Mutations in a Nanobody Modelled Against a Restriction Endonuclease

The target, a restriction endonuclease or possibly one domain of it: MILKDKYEIPKDLFDEAYDYANKSKRYTSNRHDFHKGGLSNKRQKMFEGKLGEKAVKMFFNDNNINYKEDSTNFDERDDYDFLLENNTISLKIDVKTRTEDFHIRTLEMVEQAKSHPKDIFISVRLYRETNTVELLGWFTFKDMIEKNQIENLGYLDNYVMYDSDLRPMEDFEKILTKFKSTS

The starting nanobody, numbered sequentially along the chain: QVQLVETGGGLVQAGGSLRLSCAASGRTSSIDVMAWFRQAPGTEREFVALILKQGITDYADSVKGRFVISRDNDKNMAYLQMNSLKSEDTAIYYCGAGVDNEFPFSYKESYYDYWGQGTQVTVSS

Predicted structure:
Amino acid sequence: MILKDKYEIPKDLFDEAYDYANKSKRYTSNRHDFHKGGLSNKRQKMFEGKLGEKAVKMFFNDNNINYKEDSTNFDERDDYDFLLENNTISLKIDVKTRTEDFHIRTLEMVEQAKSHPKDIFISVRLYRETNTVELLGWFTFKDMIEKNQIENLGYLDNYVMYDSDLRPMEDFEKILTKFKSTS
Amino acid sequence: QVQLVETGGGLVQAGGSLRLSCAASGRTSSIDVMAWFRQAPGTEREFVALILKQGITDYADSVKGRFVISRDNDKNMAYLQMNSLKSEDTAIYYCGAGVDNEFPFSYKESYYDYWGQGTQVTVSS
Repeated sequence: MILKDKYEIPKDLFDEAYDYANKSKRYTSNRHDFHKGGLSNKRQKMFEGKLGEKAVKMFFNDNNINYKEDSTNFDERDDYDFLLENNTISLKIDVKTRTEDFHIRTLEMVEQAKSHPKDIFISVRLYRETNTVELLGWFTFKDMIEKNQIENLGYLDNYVMYDSDLRPMEDFEKILTKFKSTS
Repeated sequence: QVQLVETGGGLVQAGGSLRLSCAASGRTSSIDVMAWFRQAPGTEREFVALILKQGITDYADSVKGRFVISRDNDKNMAYLQMNSLKSEDTAIYYCGAGVDNEFPFSYKESYYDYWGQGTQVTVSS
């Protein structure tokens, strides 16, 4: 399995992420935040999340993994960042992006986990100054539910997975081999 | 090591209701997911509903809002309450169980290790 220490986001993927965040229908403009990076604060977080997804895309491409990316079509039922699919199994993947070194946990809202469940979560860290992303680790829905660490972080309950709860990326190989391109 | 038995099928008029039951026996503590699938003649077995050990549910779009899956872990039972039945709901309904599943959201029949014999549901127009 090919795994880089950090993924430098190439300009074309960077521009795709920026255009997505700037034009997203999910999020209307908030113009009083735009001066701090050319985007509102909420659009900036969407952009940063999309950069995290691009790094996971590069990781999958380096390993010849067959995947589908999230569709922006309104017809789509599922709310996933990536889908891994073969004849026997279909796995929905979310990428969780953080930017600060003092962030030591990954969050999933309890209500979101129940209404739009994902099979796998990949935790990543974006280094804004270099537009590089580190793949920190991963966990499954089952890991999260069985760990059952729930915190109220201001409004709604969240499942919490600390960095020590994450599976190392090296262990992801046994899952990924089931979805490799044969040609 | 797990045996599943469905009951509750039968003939019902459109708009009516039926409740299917699935009794599990054997090594039931290892069951992570129970599900209902259905098969009409000339078709593949299609997903209807699933329920996890923890009580989380999901449904096929075609039955959402009309069918309710539930589970009694103490009795090792799963139930499918089918309301507002339509002629297109006519099928053999199968109960499936997935054991020791790392990924319990299982929408394909290949995920399920054990199956019941099926119970016929016929909806007359």

All structures here were predicted, and every binding outcome was computed from those models rather than measured.

Design 1. The starting nanobody, as the first working design, received D32Y in CDR1 and Y111W in CDR3. D32 had formed a salt bridge with target K142, while Y111 had rested against target T88 and I89 and hydrogen-bonded to the backbone of S90. The variant was predicted to bind far worse and was dropped. It could not be placed reliably on the target, so its contacts were unknown. Losing the charge pair, fitting a larger ring, or both may have been responsible.

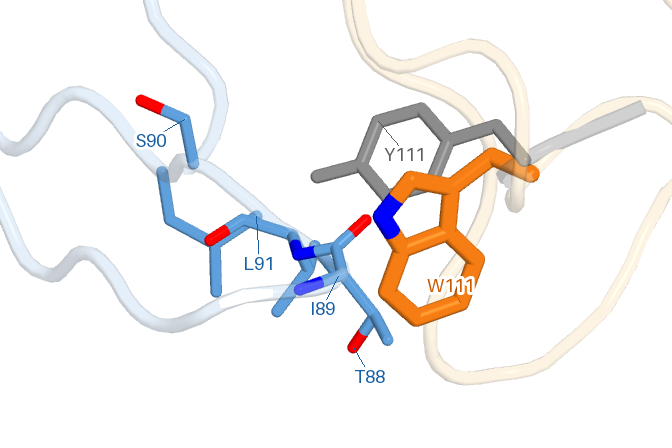
Y111W, overlaid on the earlier pose near target T88, I89 and S90, with the old side chain gray, the new one orange and target residues blue. Only one of the repeated predictions is pictured each time, with dashes for its possible hydrogen bonds; a bond that most other predictions lack is treated as absent in the text.

Design 2. Y59Q in CDR2 was combined with N101Y and F103R in CDR3. Y59 had no consistent partner, N101 made a backbone hydrogen bond with target K142, and F103 lay against target L91, I120, T140 and I175. The set was computed to be highly unfavorable and was discarded. No dependable binding arrangement emerged. Placing a charged arginine among largely nonpolar side chains was a plausible cause, although it was not tested alone.

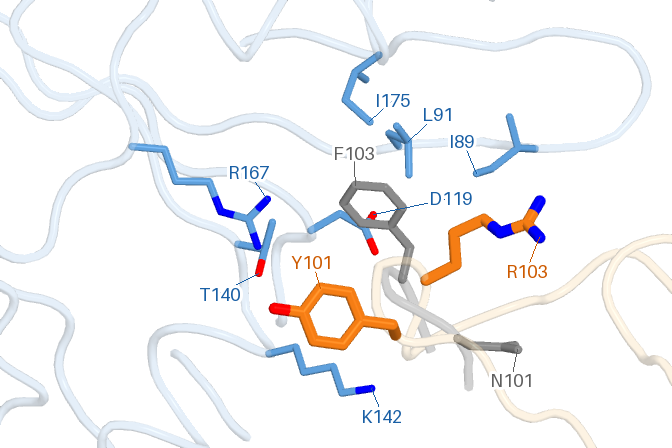
F103R and N101Y, overlaid on the earlier pose near target L91, T140, K142 and I175.

Design 3. N101S and Y107D altered two CDR3 residues, the first hydrogen-bonded to target K142 and the second only grazing target K92. This pair was predicted to be deleterious, leaving the working design unchanged. S101 kept the backbone bond, D107 found no lasting partner, and nanobody K108 gained contact with target I89. These small shifts did not clearly explain the decline.

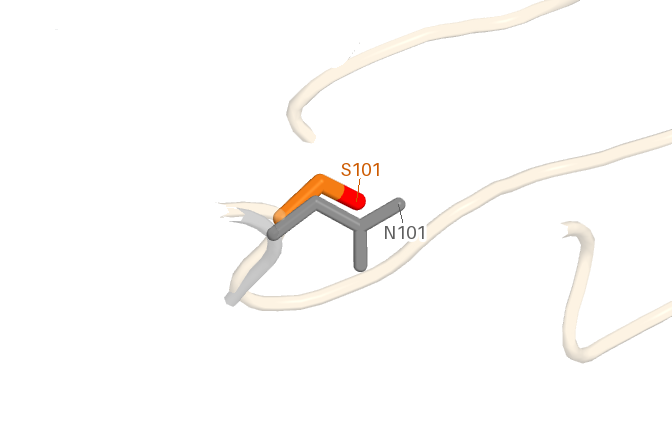
N101S, with no target residue near enough to be drawn.

Design 4. The single mutation F105L replaced a CDR3 ring that lay against target P117 and F141. Predicted binding was far worse, and the leucine was not kept. The model gave no trustworthy pose. Leucine is also hydrophobic, so the result suggested that the size or flat face of phenylalanine mattered, as aromatic rings pack well against proline and other rings.

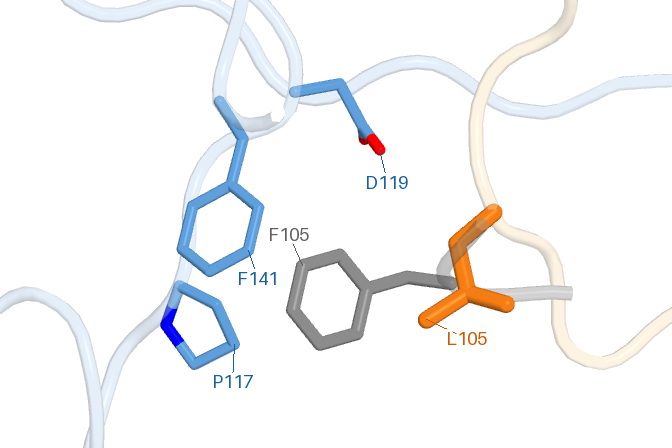
F105L, overlaid on the earlier pose near target P117, D119 and F141.

Design 5. D58N in CDR2 accompanied S110A and Y111D in CDR3. D58 had no regular contact, S110 brushed target T88, and Y111 lay along target T88, I89 and S90. The design was predicted to bind worse and was set aside. N58 just reached target P117, A110 had no steady partner, and D111 retained only a slight touch on target T88. Elsewhere, nanobody I56 lost target K114, and nanobody D32 came near the like-charged target E146. Reduced packing and charge repulsion could both have contributed.

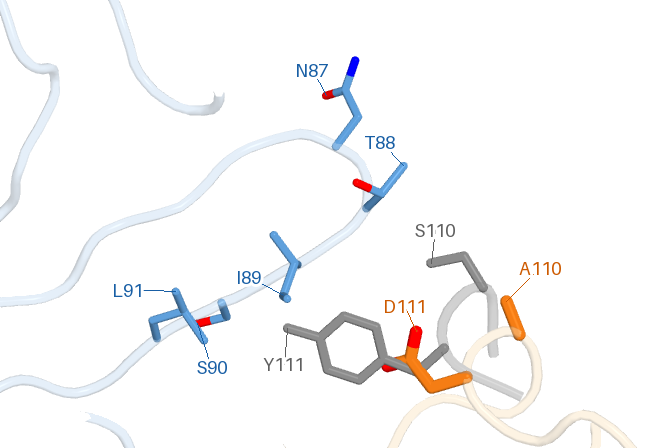
Y111D and S110A beside target T88, I89 and S90.

Design 6. L52I changed a CDR2 residue that touched F141 on a target helix, and S110A changed the serine at the edge of target T88. Together they were predicted to be beneficial, and this variant became the working design. I52 maintained the contact with target F141, while A110 now settled against target T88. A small nonpolar side chain may have suited the threonine's methyl group, but A110 had made no such contact in design 5, and the gain could not be assigned to either mutation.

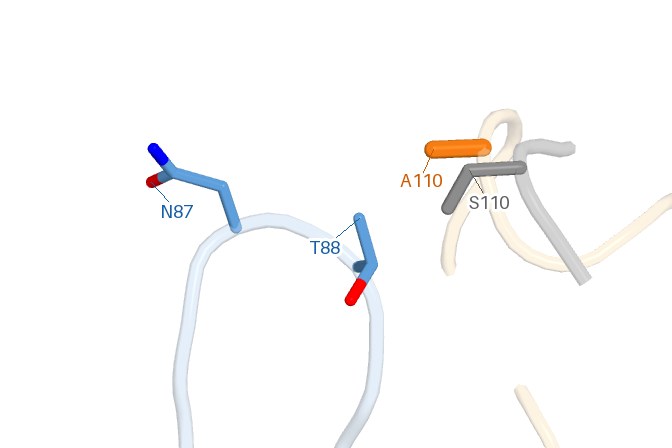
S110A beside target N87 and T88.

Design 7. N101E, F103Q and F105H were introduced together in CDR3. N101 had hydrogen-bonded to target K142, F103 had contacted target I89, L91, I120, T140 and I175, and F105 had covered target P117 and F141. The computed effect was strongly unfavorable, and none was retained. The variant's position on the target was uncertain. Making both phenylalanines more polar probably weakened the hydrophobic center of the interface, though the added charge at 101 may also have mattered.

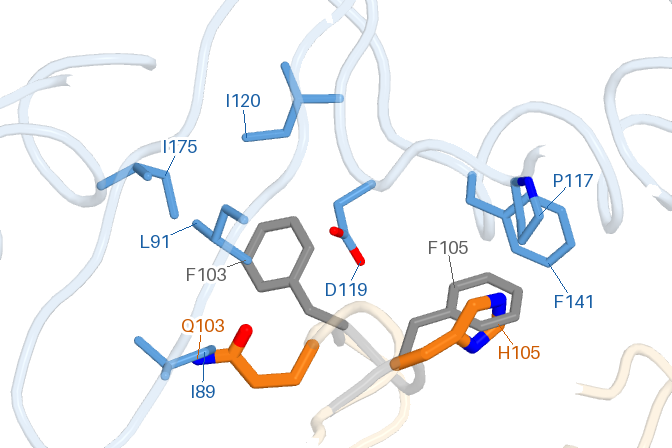
F103Q and F105H, overlaid on the earlier pose near target L91, P117, I120, F141 and I175.

Design 8. I52Y enlarged the residue touching target F141, and E102Q neutralized a CDR3 glutamate that formed a salt bridge with target R167. The variant was predicted to bind much worse, so design 6 remained the working design. No convincing complex was obtained. Tyrosine may have been too bulky at 52, and glutamine could not have supplied the charge that paired with the arginine; the two effects were not separable.

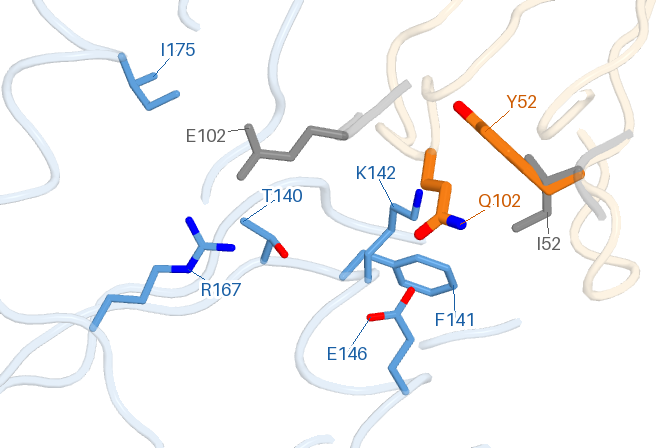
E102Q and I52Y, overlaid on the earlier pose near target F141, K142 and R167.

Design 9. Y111Q was made alone, at a tyrosine that by now packed only against target I89. It was predicted to improve binding and was carried forward. Q111 preserved that contact, while nanobody P104 gained packing on target F141 and nanobody K108 on target S90. The ring was therefore dispensable in this background. A slimmer, neutral side chain, still long enough to reach the isoleucine, may have let CDR3 settle more closely.

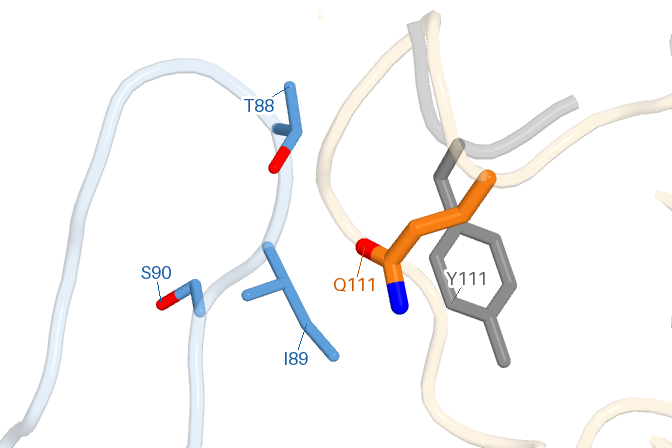
Y111Q beside target T88, I89 and S90.

Design 10. F105L was tried on the new working design, where the phenylalanine still lay against target P117 and F141. The mutation was computed to be unfavorable and was rejected. L105 touched both residues as well as target K118 and D119, and nanobody E102 gained a salt bridge with target K174. Additional contacts thus did not ensure a better prediction. As in design 4, leucine seemed a poorer match for this surface than a ring.

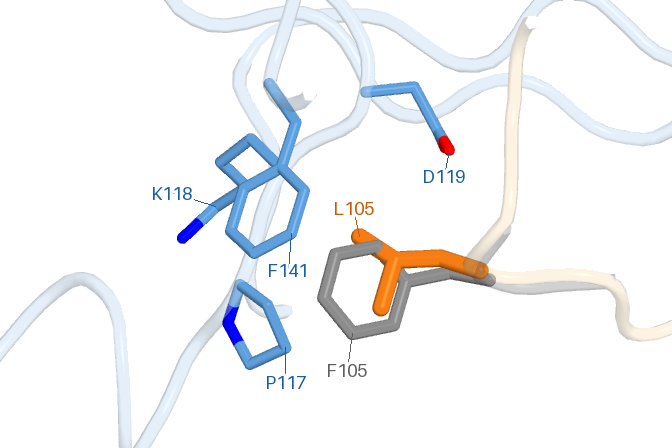
F105L beside target P117, K118, D119 and F141.

Design 11. I52L restored the original residue next to target F141, and Q54I replaced a CDR2 glutamine resting on target I145. Binding was predicted to be worse, and design 9 was retained. L52 kept its partner and I54 touched both target F141 and I145, but nanobody I56 lost target P117 and nanobody K108 lost target S90. Extra hydrophobic contact at 54 may have come at the expense of fit elsewhere.

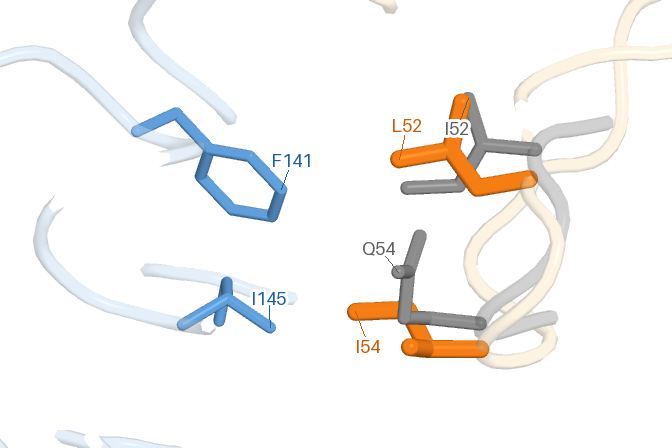
Q54I and I52L beside target F141 and I145.

Design 12. I52L, Q54I and F105L were combined, at residues that had touched target F141, I145, and P117 with F141, respectively. The combination was predicted to be deleterious and was not adopted. The new side chains made the same contacts as in designs 10 and 11, while nanobody P104 lost its packing on target F141. Reshaping several neighbors of that ring at once apparently did nothing to rescue the individual changes.

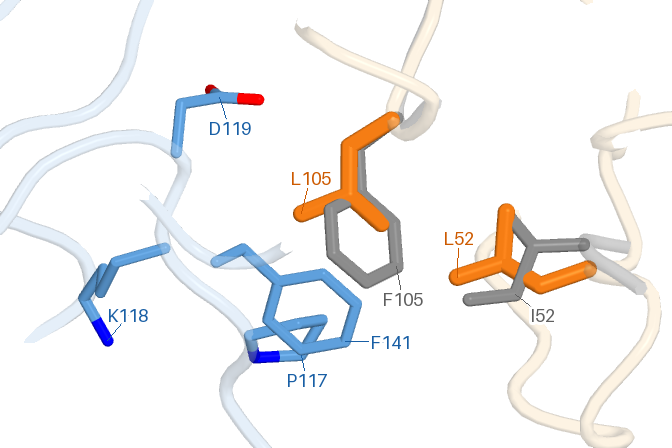
F105L and I52L beside target P117, K118, D119 and F141.

Design 13. D58E lengthened an aspartate that now formed a salt bridge with target K92. It came with N101S, at the residue bonded to target K142, and F103I, at the ring among target L91, I120, T140 and I175. The variant was predicted to bind far worse and was abandoned. E58 kept the bridge and touched target P117, but approached the negatively charged target D79. S101 only skimmed target K142, I103 reached just target L91 and D119, and nanobody P104 lost target F141. Isoleucine appeared too short to fill the phenylalanine's site, although the repulsion and lost hydrogen bond were also possible causes.

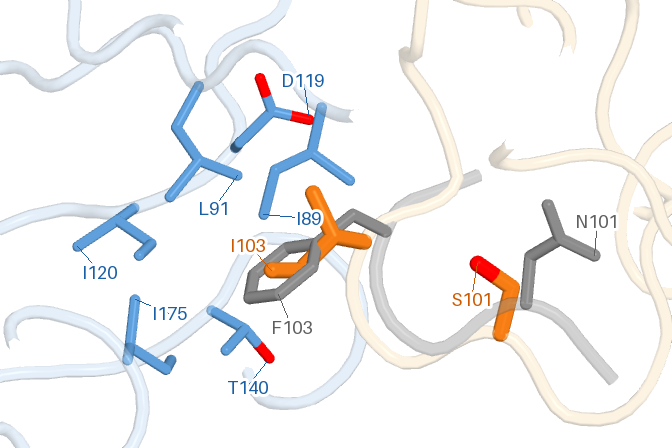
F103I and N101S near target L91, D119, I120, T140 and I175.

Design 14. Q54I and F105L were joined by Y107R. Q54 had touched target I145, F105 target P117 and F141, and Y107 target K92. The net effect was predicted to be neutral, and the working design stayed the same. I54 and L105 kept those partners, while R107 sat near the like charge of target K92. Nanobody S106 and Q111 gained hydrogen bonds to the backbone of target S90 and T88, respectively, but nanobody D58 lost its salt bridge and P104 its packing. These gains and losses may have cancelled.

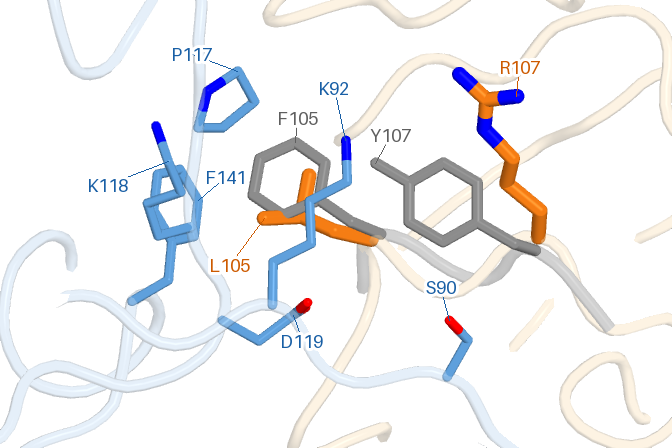
F105L and Y107R near target S90, K92, P117 and F141.

Design 15. D58Y was combined with S106A and Y107R. D58 had been paired with target K92, Y107 had leaned on the same lysine, and S106 had no stable contact. The variant was predicted to bind better and became the working design. Y58 both hydrogen-bonded to target K92 and packed against it, while A106 remained without a partner. R107 lay along target S90 and K92, bonded to the S90 backbone and formed a salt bridge with target D119. Tyrosine can engage both the hydrocarbon stem and the tip of a lysine, and may have helped arginine find a position it had not taken in design 14. No mutation could be credited alone.

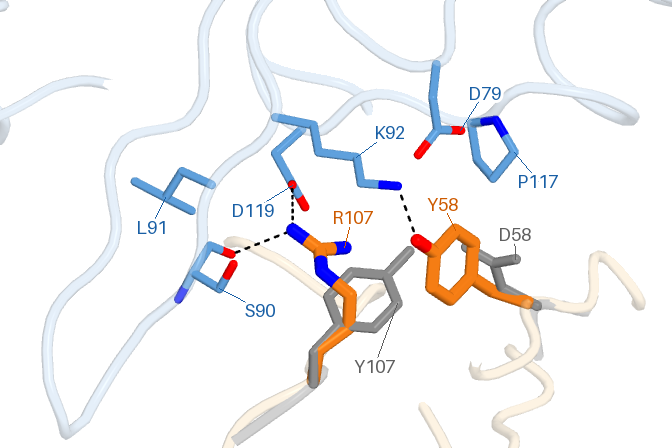
Y107R and D58Y near target S90, K92 and D119.

Design 15 was the best overall, carrying L52I, D58Y, S106A, Y107R, S110A and Y111Q. It was predicted to bind far better than the start, with a confidently modelled interface.

Its sequence: QVQLVETGGGLVQAGGSLRLSCAASGRTSSIDVMAWFRQAPGTEREFVALIIKQGITYYADSVKGRFVISRDNDKNMAYLQMNSLKSEDTAIYYCGAGVDNEFPFARKEAQYDYWGQGTQVTVSS

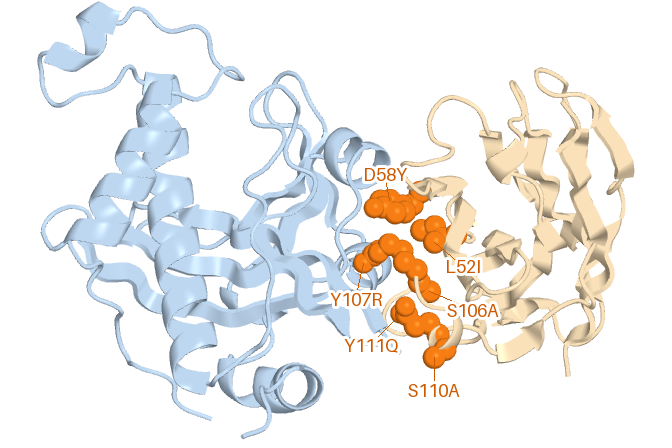
The final complex, with the target pale blue, the nanobody pale orange and side chains differing from the start as orange spheres.

For this target, the predictions favored an aromatic center in CDR3: F103 against target L91, I120, T140 and I175, and F105 against target P117 and F141. Nanobody I52, I56 and P104 added nonpolar packing around target F141, and Q54 covered target I145. Around this center, the best model paired nanobody D32 with target K142, E102 with target R167, R107 with target D119 and K108 with target E85, and kept the backbone bond between nanobody N101 and target K142. Along target residues 88 to 92, the predictions favored a small alanine at 110, a neutral glutamine at 111, and tyrosine at 58 together with arginine at 107.

The clearest change to avoid was leucine at 105, which was predicted to be deleterious alone in two backgrounds. Designs with polar or smaller residues at 103, no charge at 32 or 102, a bulky ring at 52, tryptophan or aspartate at 111, or any tested replacement at 101 also had poorer predicted binding, although each of those mutations was made alongside others.